# Editing a nanobody against Weeksella virosa LolA

Target, the outer membrane lipoprotein carrier protein LolA: MKKLAILFLVLLATFSLAQNRMSYNEIINFKKSVKTEMNKINTFSATFTETKHLSFLKKPTVSKGKFYLQNPNKVLWQYTSPSKTSVIFVDNKITLKQANKSKTTDLSRQKNFAQLNALIIGSFNGDLFDNPAFESDFYTNTKGFLVRLMPKSKTAKKYLKRIELQFDKQVDMVSEVKLIEPSNDYTQILFSNKSINPNISPSIFRP

Starting binder, a 113-residue nanobody: QVQLVESGGGLVQPGRSLRLSCAASGYEIFLSRSAWYRQAPGKQRELVASIAINEATVYADSVKGRFTISRDNGKNTVYLQMNSLKPEDTAVYYCNVYYGAYWGQGTQVTVSS

Co-folded model of the target and the binder:
Amino acid sequence: MKKLAILFLVLLATFSLAQNRMSYNEIINFKKSVKTEMNKINTFSATFTETKHLSFLKKPTVSKGKFYLQNPNKVLWQYTSPSKTSVIFVDNKITLKQANKSKTTDLSRQKNFAQLNALIIGSFNGDLFDNPAFESDFYTNTKGFLVRLMPKSKTAKKYLKRIELQFDKQVDMVSEVKLIEPSNDYTQILFSNKSINPNISPSIFRP
Amino acid sequence: QVQLVESGGGLVQPGRSLRLSCAASGYEIFLSRSAWYRQAPGKQRELVASIAINEATVYADSVKGRFTISRDNGKNTVYLQMNSLKPEDTAVYYCNVYYGAYWGQGTQVTVSS
């Protein structure tokens, strides 16, 4: 009983140790690496796969599209499947565009959402770690580096439990984003076919 | 202050239809996922349908093909069209937005002969 209980506790601990907490110096070096690589990026594009894991479903739902960035502050999430929808962030505004219809709102009137968007944009322009709305934990794992971001405010905690950002060992940009809700439902976004500094027409960011 | 007001519930015979509405104020519904939940007497609250920012929809198996979730971003309103209603659909229906942060007061749907 005691030896079996000890073995069981060690097995639980090894599952926890699949992600190793970074030391202070490792965090400093990681942050420097991210900032250095992001400073090289003026434009960025990737394919993304978004899966939603809802507790009442046996299978996740899947959406696909293309992601475009023009530093410092232009972002497009262009969903191509299951339906064509564009989410555009330009000039502190968010626009949802579907078919010939669009709706725009000012992010200054949506402060909690603006902070989440600034975190996502910050991962591509080197400002990721300076967002005071979040507490950060840093880990290494077999894929590279994992950053966990927990919101500080009571209001933000109502809709967001944490954000997890996975970086590859090369640390050139985030490869996976996971958004975890208080219910433990979560959205996972995987980036592939990454292109650094492609030519991007400014017109794709128009509302 | 975010407020959600559900309407459109009632007493109906099996096989009939109802349309539920959830009017939101103080929050733009297009910014997040919107959902309908229900709770029958003596049961846990369960998800009925959800609609994502990109309009992707998800339905519980028990309502697939009978219920349709939609939204009108201009009217800031989420809808649930409920067709071919069954006694098993009897419940209080709740609107939920902003990833679970905001809930409506609920509207009663009763399906009986």
């Amino acid at each position: 009983m005691k030896k079996l209980a000890i073995l069981f506790l060690v097995l639980l601990a090894t599952f926890s140790l699949a992600q190793n907490r970074m030391s202070y110096n490792e965090i400093i070096n990681f942050k420097k690496s991210v900032k250095t690589e992001m400073n090289k990026i003026n434009t960025f594009s990737a394919t993304f796969t978004e899966t939603k894991h809802l507790s009442f479903l046996k299978k996740p739902t899947v959406s696909k599209g293309k992601f475009y960035l023009q530093n410092p502050n232009k972002v497009l999430w262009q969903y191509t499947s299951p339906s064509k929808t564009s989410v555009i962030f330009v000039d502190n505004k968010i626009t949802l565009k579907q078919a010939n219809k669009s709706k725009t709102t000012d992010l200054s009137r949506q402060k909690n959402f603006a902070q989440l968007n600034a975190l996502i944009i910050g991962s591509f322009n080197g400002d990721l770690f300076d967002n005071p709305a979040f507490e950060s934990d840093f880990y290494t794992n077999t894929k590279g580096f994992l950053v966990r971001l927990m919101p500080k405010s009571k209001t933000a905690k109502k809709y967001l439990k944490r954000i997890e950002l996975q970086f590859d060992k090369q640390v050139d940009m985030v490869s996976e984003v996971k958004l975890i809700e208080p219910s433990n439902d979560y959205t996972q976004i995987l980036f592939s076919n990454k292109s650094i500094n492609p030519n991007i027409s400014p017109s794709i960011f128009r509302p | 202050q975010v407020q959600l007001v559900e309407s459109g519930g009632g007493l109906v015979q099996p096989g009939r239809s109802l349309r539920l509405s959830c009017a939101a104020s103080g929050y733009e519904i297009f910014l997040s996922r919107s959902a309908w939940y229900r709770q029958a007497p003596g049961k846990q609250r369960e998800l009925v349908a959800s609609i994502a920012i990109n309009e992707a929809t998800v339905y519980a198996d028990s309502v697939k093909g009978r219920f349709t979730i939609s939204r009108d971003n201009g009217k800031n309103t989420v809808y649930l069209q409920m067709n071919s209603l069954k006694p098993e659909d009897t419940a209080v229906y709740y609107c939920n937005v902003y990833y679970g942060a905001y809930w409506g007061q609920g509207t009663q749907v009763t399906v009986s002969s």

Numbering is sequential along each chain, with no antibody scheme applied. The site centers on the target's strands and reaches into nearby loops and helices. The binder's CDR1 lies against target I94, L96 and F113, CDR2 against Y79, T85 and the F56 loop, and CDR3 against K158 and Y159.

Every structure here is computed, and every statement about binding comes from a prediction of the interface rather than a measurement. Each candidate is built on the running best, and its edits carry forward only if it comes out ahead.

## Candidate 1: N54->R/Y98->R

Binder N54, in CDR2, hydrogen-bonds to target S63 and rests against Y79 and T85. Binder Y98, in CDR3, touches target Y159. With both turned to arginine, the binder is predicted to bind much less tightly. No reliable pose emerges. Arginine may be too long for the space around position 54, though either edit could be responsible.

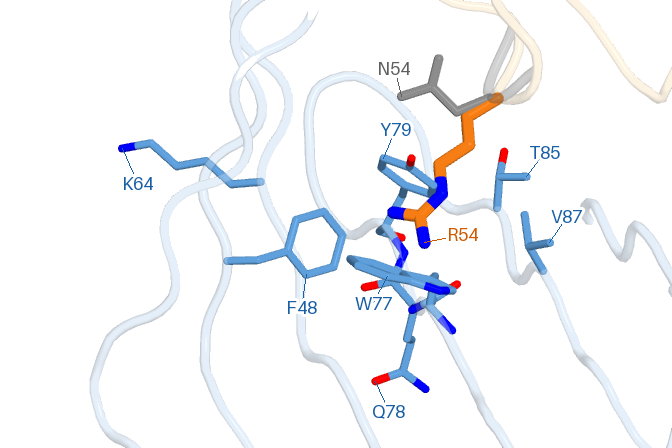
N54->R laid onto the earlier pose near target Y79 and T85, with the old side chain gray, the new one orange and target residues blue. The close-ups each come from a single predicted structure, whose polar contacts are dashed; only those that persist from model to model count as bonds in the text.

## Candidate 2: A52->H/A56->N

In CDR2, binder A52 grazes target K52, and binder A56 sits against target P82. This pair of edits strengthens predicted binding and becomes the running best. Binder H52 hydrogen-bonds to target E50 and lies against K52 and Y79, while binder N56 keeps the P82 contact. Histidine plausibly fills room that alanine leaves empty, with a polar ring suited to its charged neighbors.

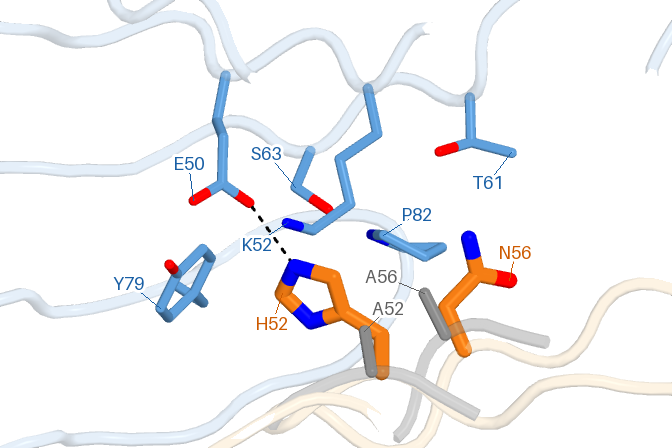
A52->H/A56->N with target E50, K52, Y79 and P82.

## Candidate 3: S50->I/V58->A/Y98->P

In CDR2, binder S50 brushes target L54, and binder V58 touches L57 and T61. Binder Y98 now contacts target N112, F113 and Y159, hydrogen-bonding to the backbone of the first two. Think of these edits as a predicted upgrade; all three carry forward.

Binder I50 reaches target F56, A58 keeps only L57, and P98 hardly meets the target. Binder H52 also loses target E50 and Y79. With so much contact lost, the interface does not explain the gain, although proline might stiffen CDR3.

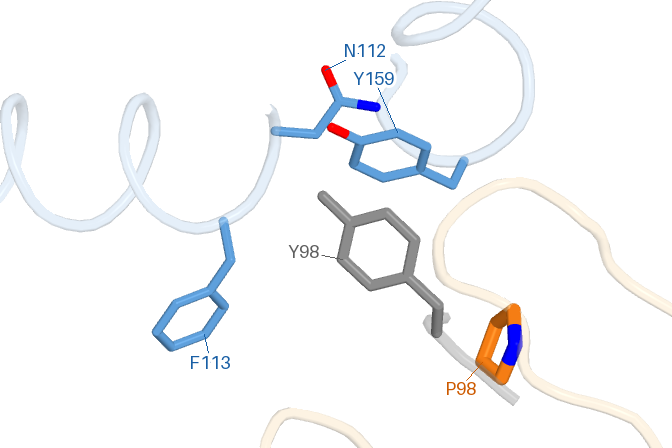
Y98->P with target N112, F113 and Y159.

## Candidate 4: F30->M/L31->E/P98->Y

In CDR1, binder F30 covers target I94, L96 and K103 through T105, and binder L31 meets I94, T105, Q110 and F113. Binder P98 skims target Y159. With these edits, the binder is expected to bind far less tightly, and it cannot be placed with confidence. Pressing a glutamate's charge against target I94 and F113 is a likely cost, as is losing the aromatic ring at binder position 30.

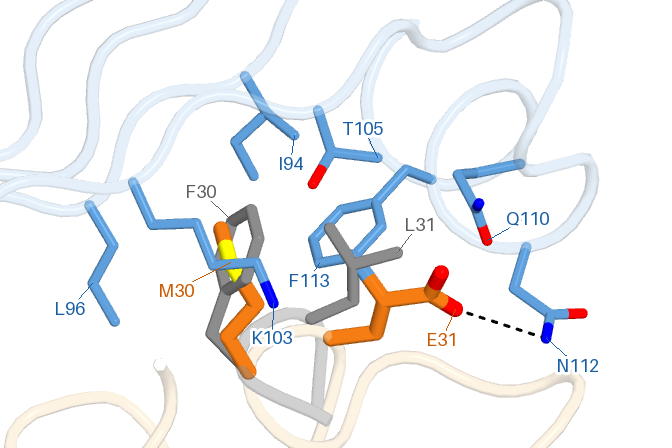
F30->M/L31->E with target I94, L96, T105 and F113.

## Candidate 5: E28->H/N54->V/A58->T/P98->L

Binder E28, in CDR1, forms a salt bridge with target K103. Binder N54 bonds to target S63, A58 touches target L57, and P98 skims target Y159. The four edits greatly weaken modelled binding.

Binder H28 trades the salt bridge for hydrogen bonds to target T105 and Q110, T58 keeps L57, and L98 meets N112 and Y159. Binder V54 retains its backbone bonds but cannot bond to target S63. The lost polar pairings may outweigh the additions.

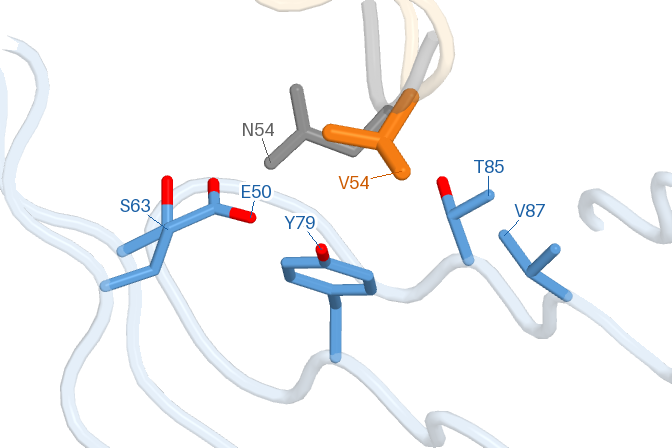
N54->V with target S63, Y79 and T85.

## Candidate 6: N56->R/P98->Y

Binder N56 rests on target P82, and binder P98 only just reaches target Y159. Think of this pair as a large predicted downgrade. Yet binder R56 adds target T61 and a hydrogen bond to the V62 backbone, and binder Y98 meets N112 and Y159. These contacts do not account for the drop; a fuller interface need not be a favored one.

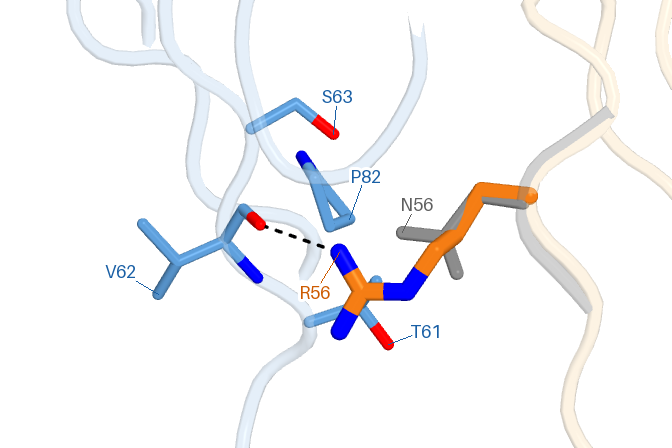
N56->R with target T61, V62 and P82.

## Candidate 7: F30->W/H52->E/I53->V/E55->L

Binder F30 covers the target patch around I94 and L96. In CDR2, binder H52 touches target K52, I53 brushes T85, V87 and L96, and E55 lies against Q98. With these edits, the binder is predicted to bind more tightly, giving a new running best.

Binder W30 covers the same patch with a larger ring, and E52 forms a salt bridge with target K52. Binder V53 stays in light contact, and L55 keeps target Q98. Broader nonpolar cover may help, enough to offset the loss of binder E28's salt bridge and N54's bond to target S63.

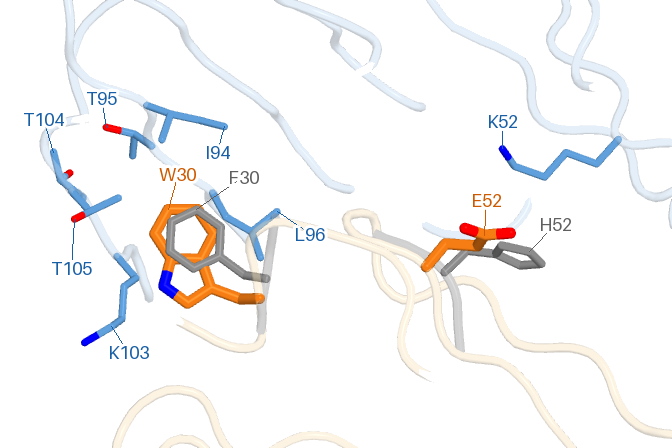
F30->W/H52->E with target K52, I94, L96 and K103.

## Candidate 8: N54->W/G100->W

Binder N54 leans on target Y79, and binder G100, in CDR3, grazes target Y159. The two tryptophans sharply weaken computed binding, and no dependable pose results. As with arginine earlier, bulk at position 54 may crowd the target's strands. Replacing a glycine could also distort CDR3.

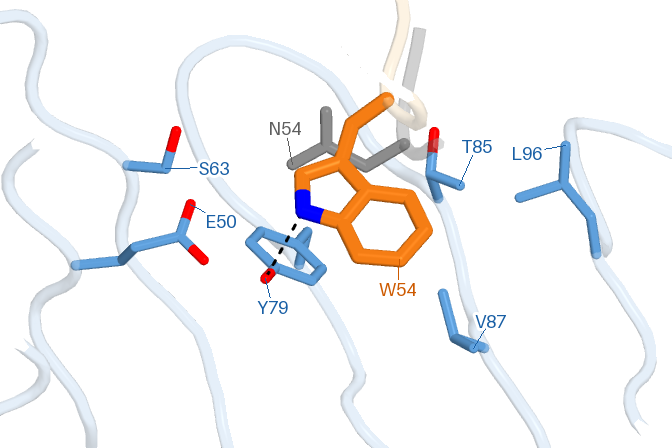
N54->W with target S63, Y79, T85 and V87.

## Candidate 9: V53->Y/Y102->F

Binder V53 lightly touches target V87 and L96, and binder Y102, in CDR3, hydrogen-bonds to target N112. Think of these edits as a predicted downgrade. Binder Y53 bonds to target Y79 and sits against V87, but F102, lacking the hydroxyl, has no steady contact. The lost bond or the added bulk could each explain the decline.

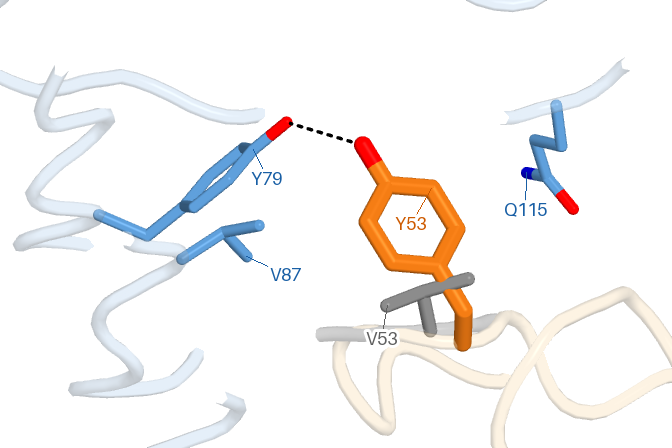
V53->Y with target Y79 and V87.

## Candidate 10: L31->R/I50->F/E52->P/Y59->F

Binder L31 sits against target I94 and F113. In CDR2, binder I50 touches target F56, E52 pairs with K52, and Y59 brushes F56 and L57. With these edits, the binder is expected to bind much less tightly, and its placement is uncertain. A charge again lands on the largely nonpolar surface facing position 31, and proline may strain CDR2, but neither is tested alone.

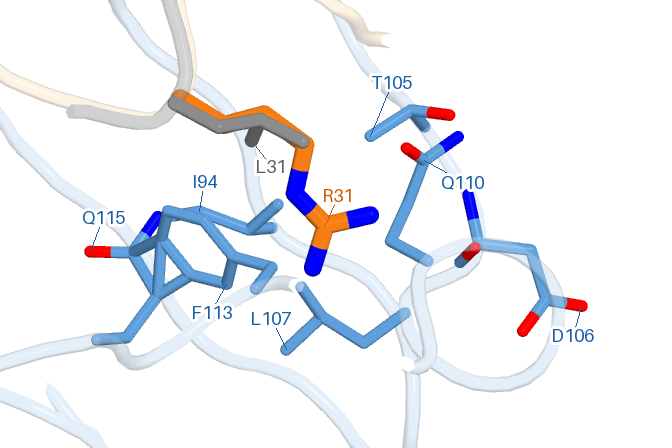
L31->R laid onto the earlier pose near target I94, Q110 and F113.

## Candidate 11: W30->F/R33->Y/V53->F/P98->R

In CDR1, binder W30 covers the target's I94 patch, and R33 forms a salt bridge with target E181 while lying near the like-charged K52. Binder V53 grazes target V87 and L96, and P98 grazes Y159. The set greatly weakens predicted binding.

The pose shifts. Binder F30 loses target I94 and T104, Y33 meets F56 instead of E181, and R98 brushes N112. Binder F53 reaches target Y79, V87, L96 and F113, so its ring may be levering the binder out of position.

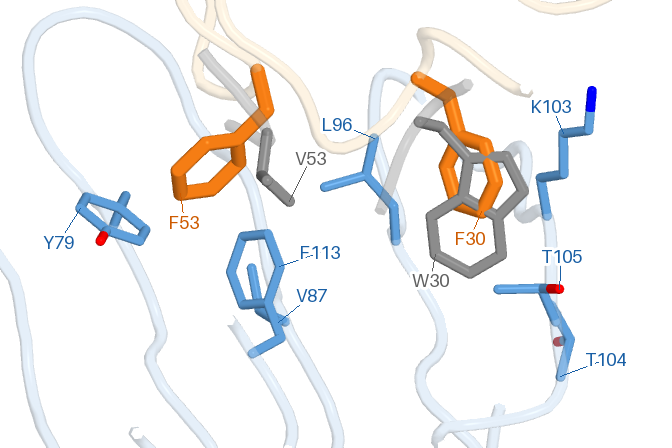
W30->F/V53->F with target Y79, V87, L96 and F113.

## Candidate 12: I50->S/E52->H

Binder I50 touches target F56, and binder E52 holds its salt bridge with target K52. Both edits restore earlier residues. Think of them as a predicted upgrade, and the new running best.

Binder H52 regains the hydrogen bond to target E50 and lies against K52 and Y79. Binder S50 only brushes target L54, but framework L47 gains target L54 and L57, and the V53 backbone bonds to target Q98. Histidine may suit this spot better than a glutamate near the acidic E50. The result also suggests that I50 and E52 were passengers in their earlier gains.

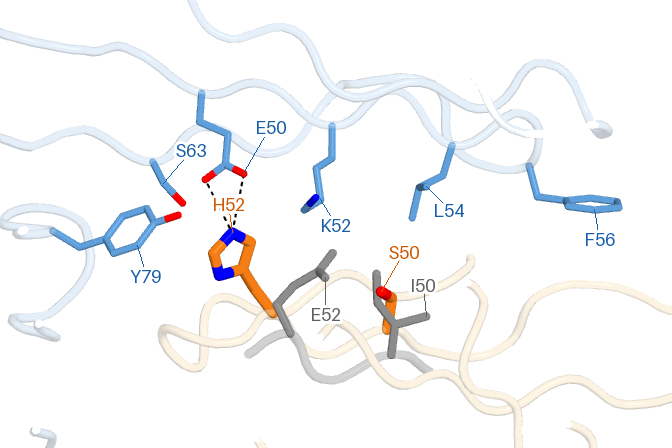
E52->H/I50->S with target E50, K52, L54 and Y79.

## Candidate 13: R33->D/L55->Q/Y99->T

Binder R33 pairs with target E181 beside K52, and binder L55 rests on target Q98. Binder Y99, in CDR3, touches target L116. With these edits, the binder is predicted to bind about as tightly, so the running best stands.

Binder D33 forms a salt bridge with target K52 instead, Q55 hydrogen-bonds to Q98, and T99 meets F113. With both charges available on the target, position 33 seems able to use either, though gains and losses may be cancelling.

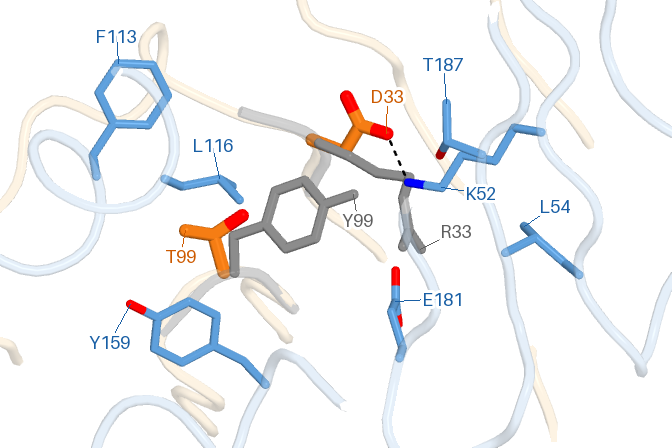
Y99->T/R33->D with target K52, F113, L116 and E181.

## Candidate 14: W30->F/N54->G/L55->G

Binder W30 covers the target's I94 patch, N54 bonds to target S63 and touches Y79 and T85, and L55 rests on target Q98. These edits strongly weaken modelled binding.

Binder F30 loses target T104, G54 keeps only backbone bonds, and G55 makes glancing contacts. Binder V53 and R71 also lose their bonds to target Q98. Adjacent glycines probably loosen CDR2 as well as removing its side-chain contacts.

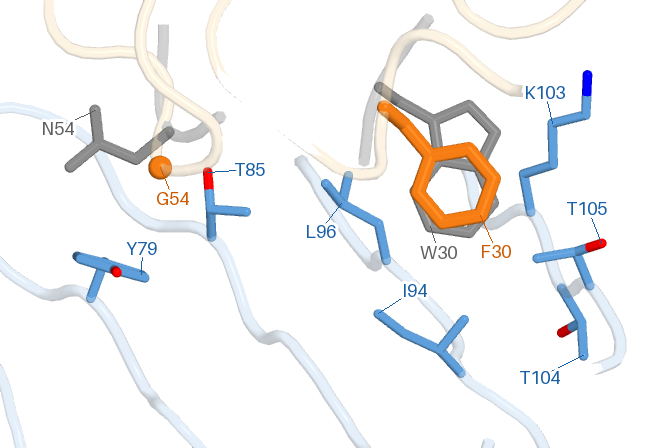
W30->F/N54->G with target Y79, T85, I94 and L96.

## Candidate 15: V53->F/P98->Y/A101->R

Binder V53 bonds through its backbone to target Q98. In CDR3, binder P98 skims target Y159 and E181, and A101 touches target K158. Think of the trio as a large predicted downgrade, with no trustworthy pose. Arginine beside target K158 could be repelled, and the other two edits have each appeared in earlier losses.

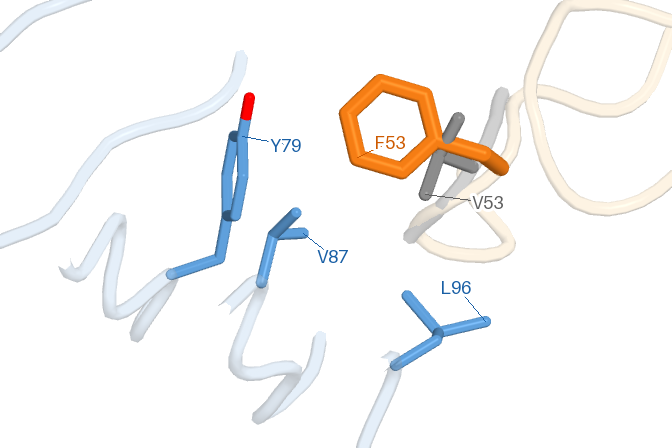
V53->F with target Y79, V87 and L96.

## Candidate 16: L55->G/N56->T/G100->S

Binder L55 rests on target Q98. Binder N56 touches target P82 and now hydrogen-bonds to S63 and the V62 backbone, while binder G100 grazes target N112 and Y159. With these edits, the binder is expected to bind far less tightly.

Binder T56 keeps only target P82, G55 scarcely reaches Q98, and S100 adds nothing. Framework R71 and N73 lose their bonds to target Q98. The thinning of these hydrogen bonds is a plausible cause.

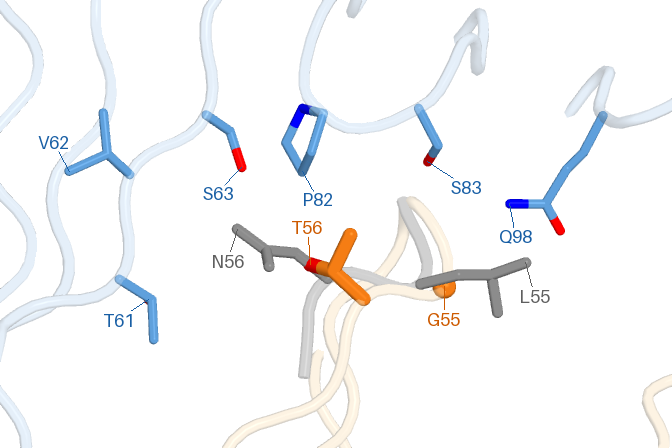
N56->T/L55->G with target V62, S63, P82 and Q98.

## The overall best

Candidate 12 is the overall best, carrying F30->W/A52->H/I53->V/E55->L/A56->N/V58->A/Y98->P relative to the start. It is predicted to bind far better than the starting binder, with a confidently modelled interface.

Final sequence: QVQLVESGGGLVQPGRSLRLSCAASGYEIWLSRSAWYRQAPGKQRELVASIHVNLNTAYADSVKGRFTISRDNGKNTVYLQMNSLKPEDTAVYYCNVPYGAYWGQGTQVTVSS

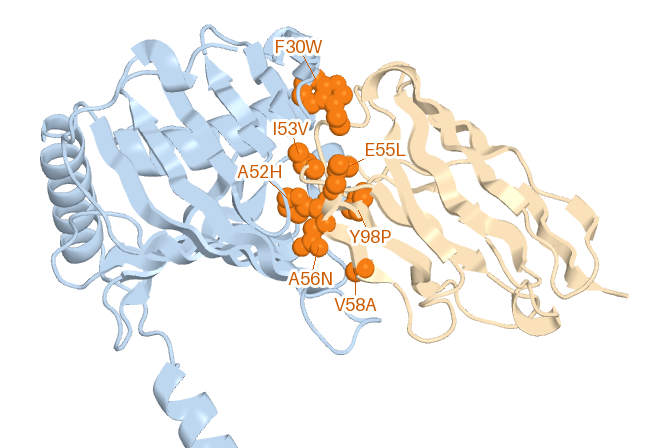
The final complex, with the target pale blue, the binder pale orange and side chains that differ from the start as orange spheres.

## What this target wants

Every candidate combines edits, so these preferences are inferred. In CDR1, the predictions favor a large aromatic at binder position 30 and leucine at 31, covering target I94, L96 and F113. Position 33 appears to accept either charge, pairing with target E181 or K52.

In CDR2, they favor histidine at binder position 52, facing target E50, K52 and Y79, and a compact valine at 53. Asparagines at 54 and 56 supply hydrogen bonds around target S63, and leucine, or perhaps glutamine, at 55 covers target Q98. Framework R71 and N73 also bond to that glutamine, while framework L47 meets the target's nonpolar F56 loop.

In CDR3, they favor tyrosine at 102, bonded to target N112, and proline at 98. The proline makes little contact, yet every candidate that replaces it fares far worse.

The predictions disfavor candidates with a charge at binder position 31, an aromatic at 53, any tested replacement of N54 or N56, or glycine at 55.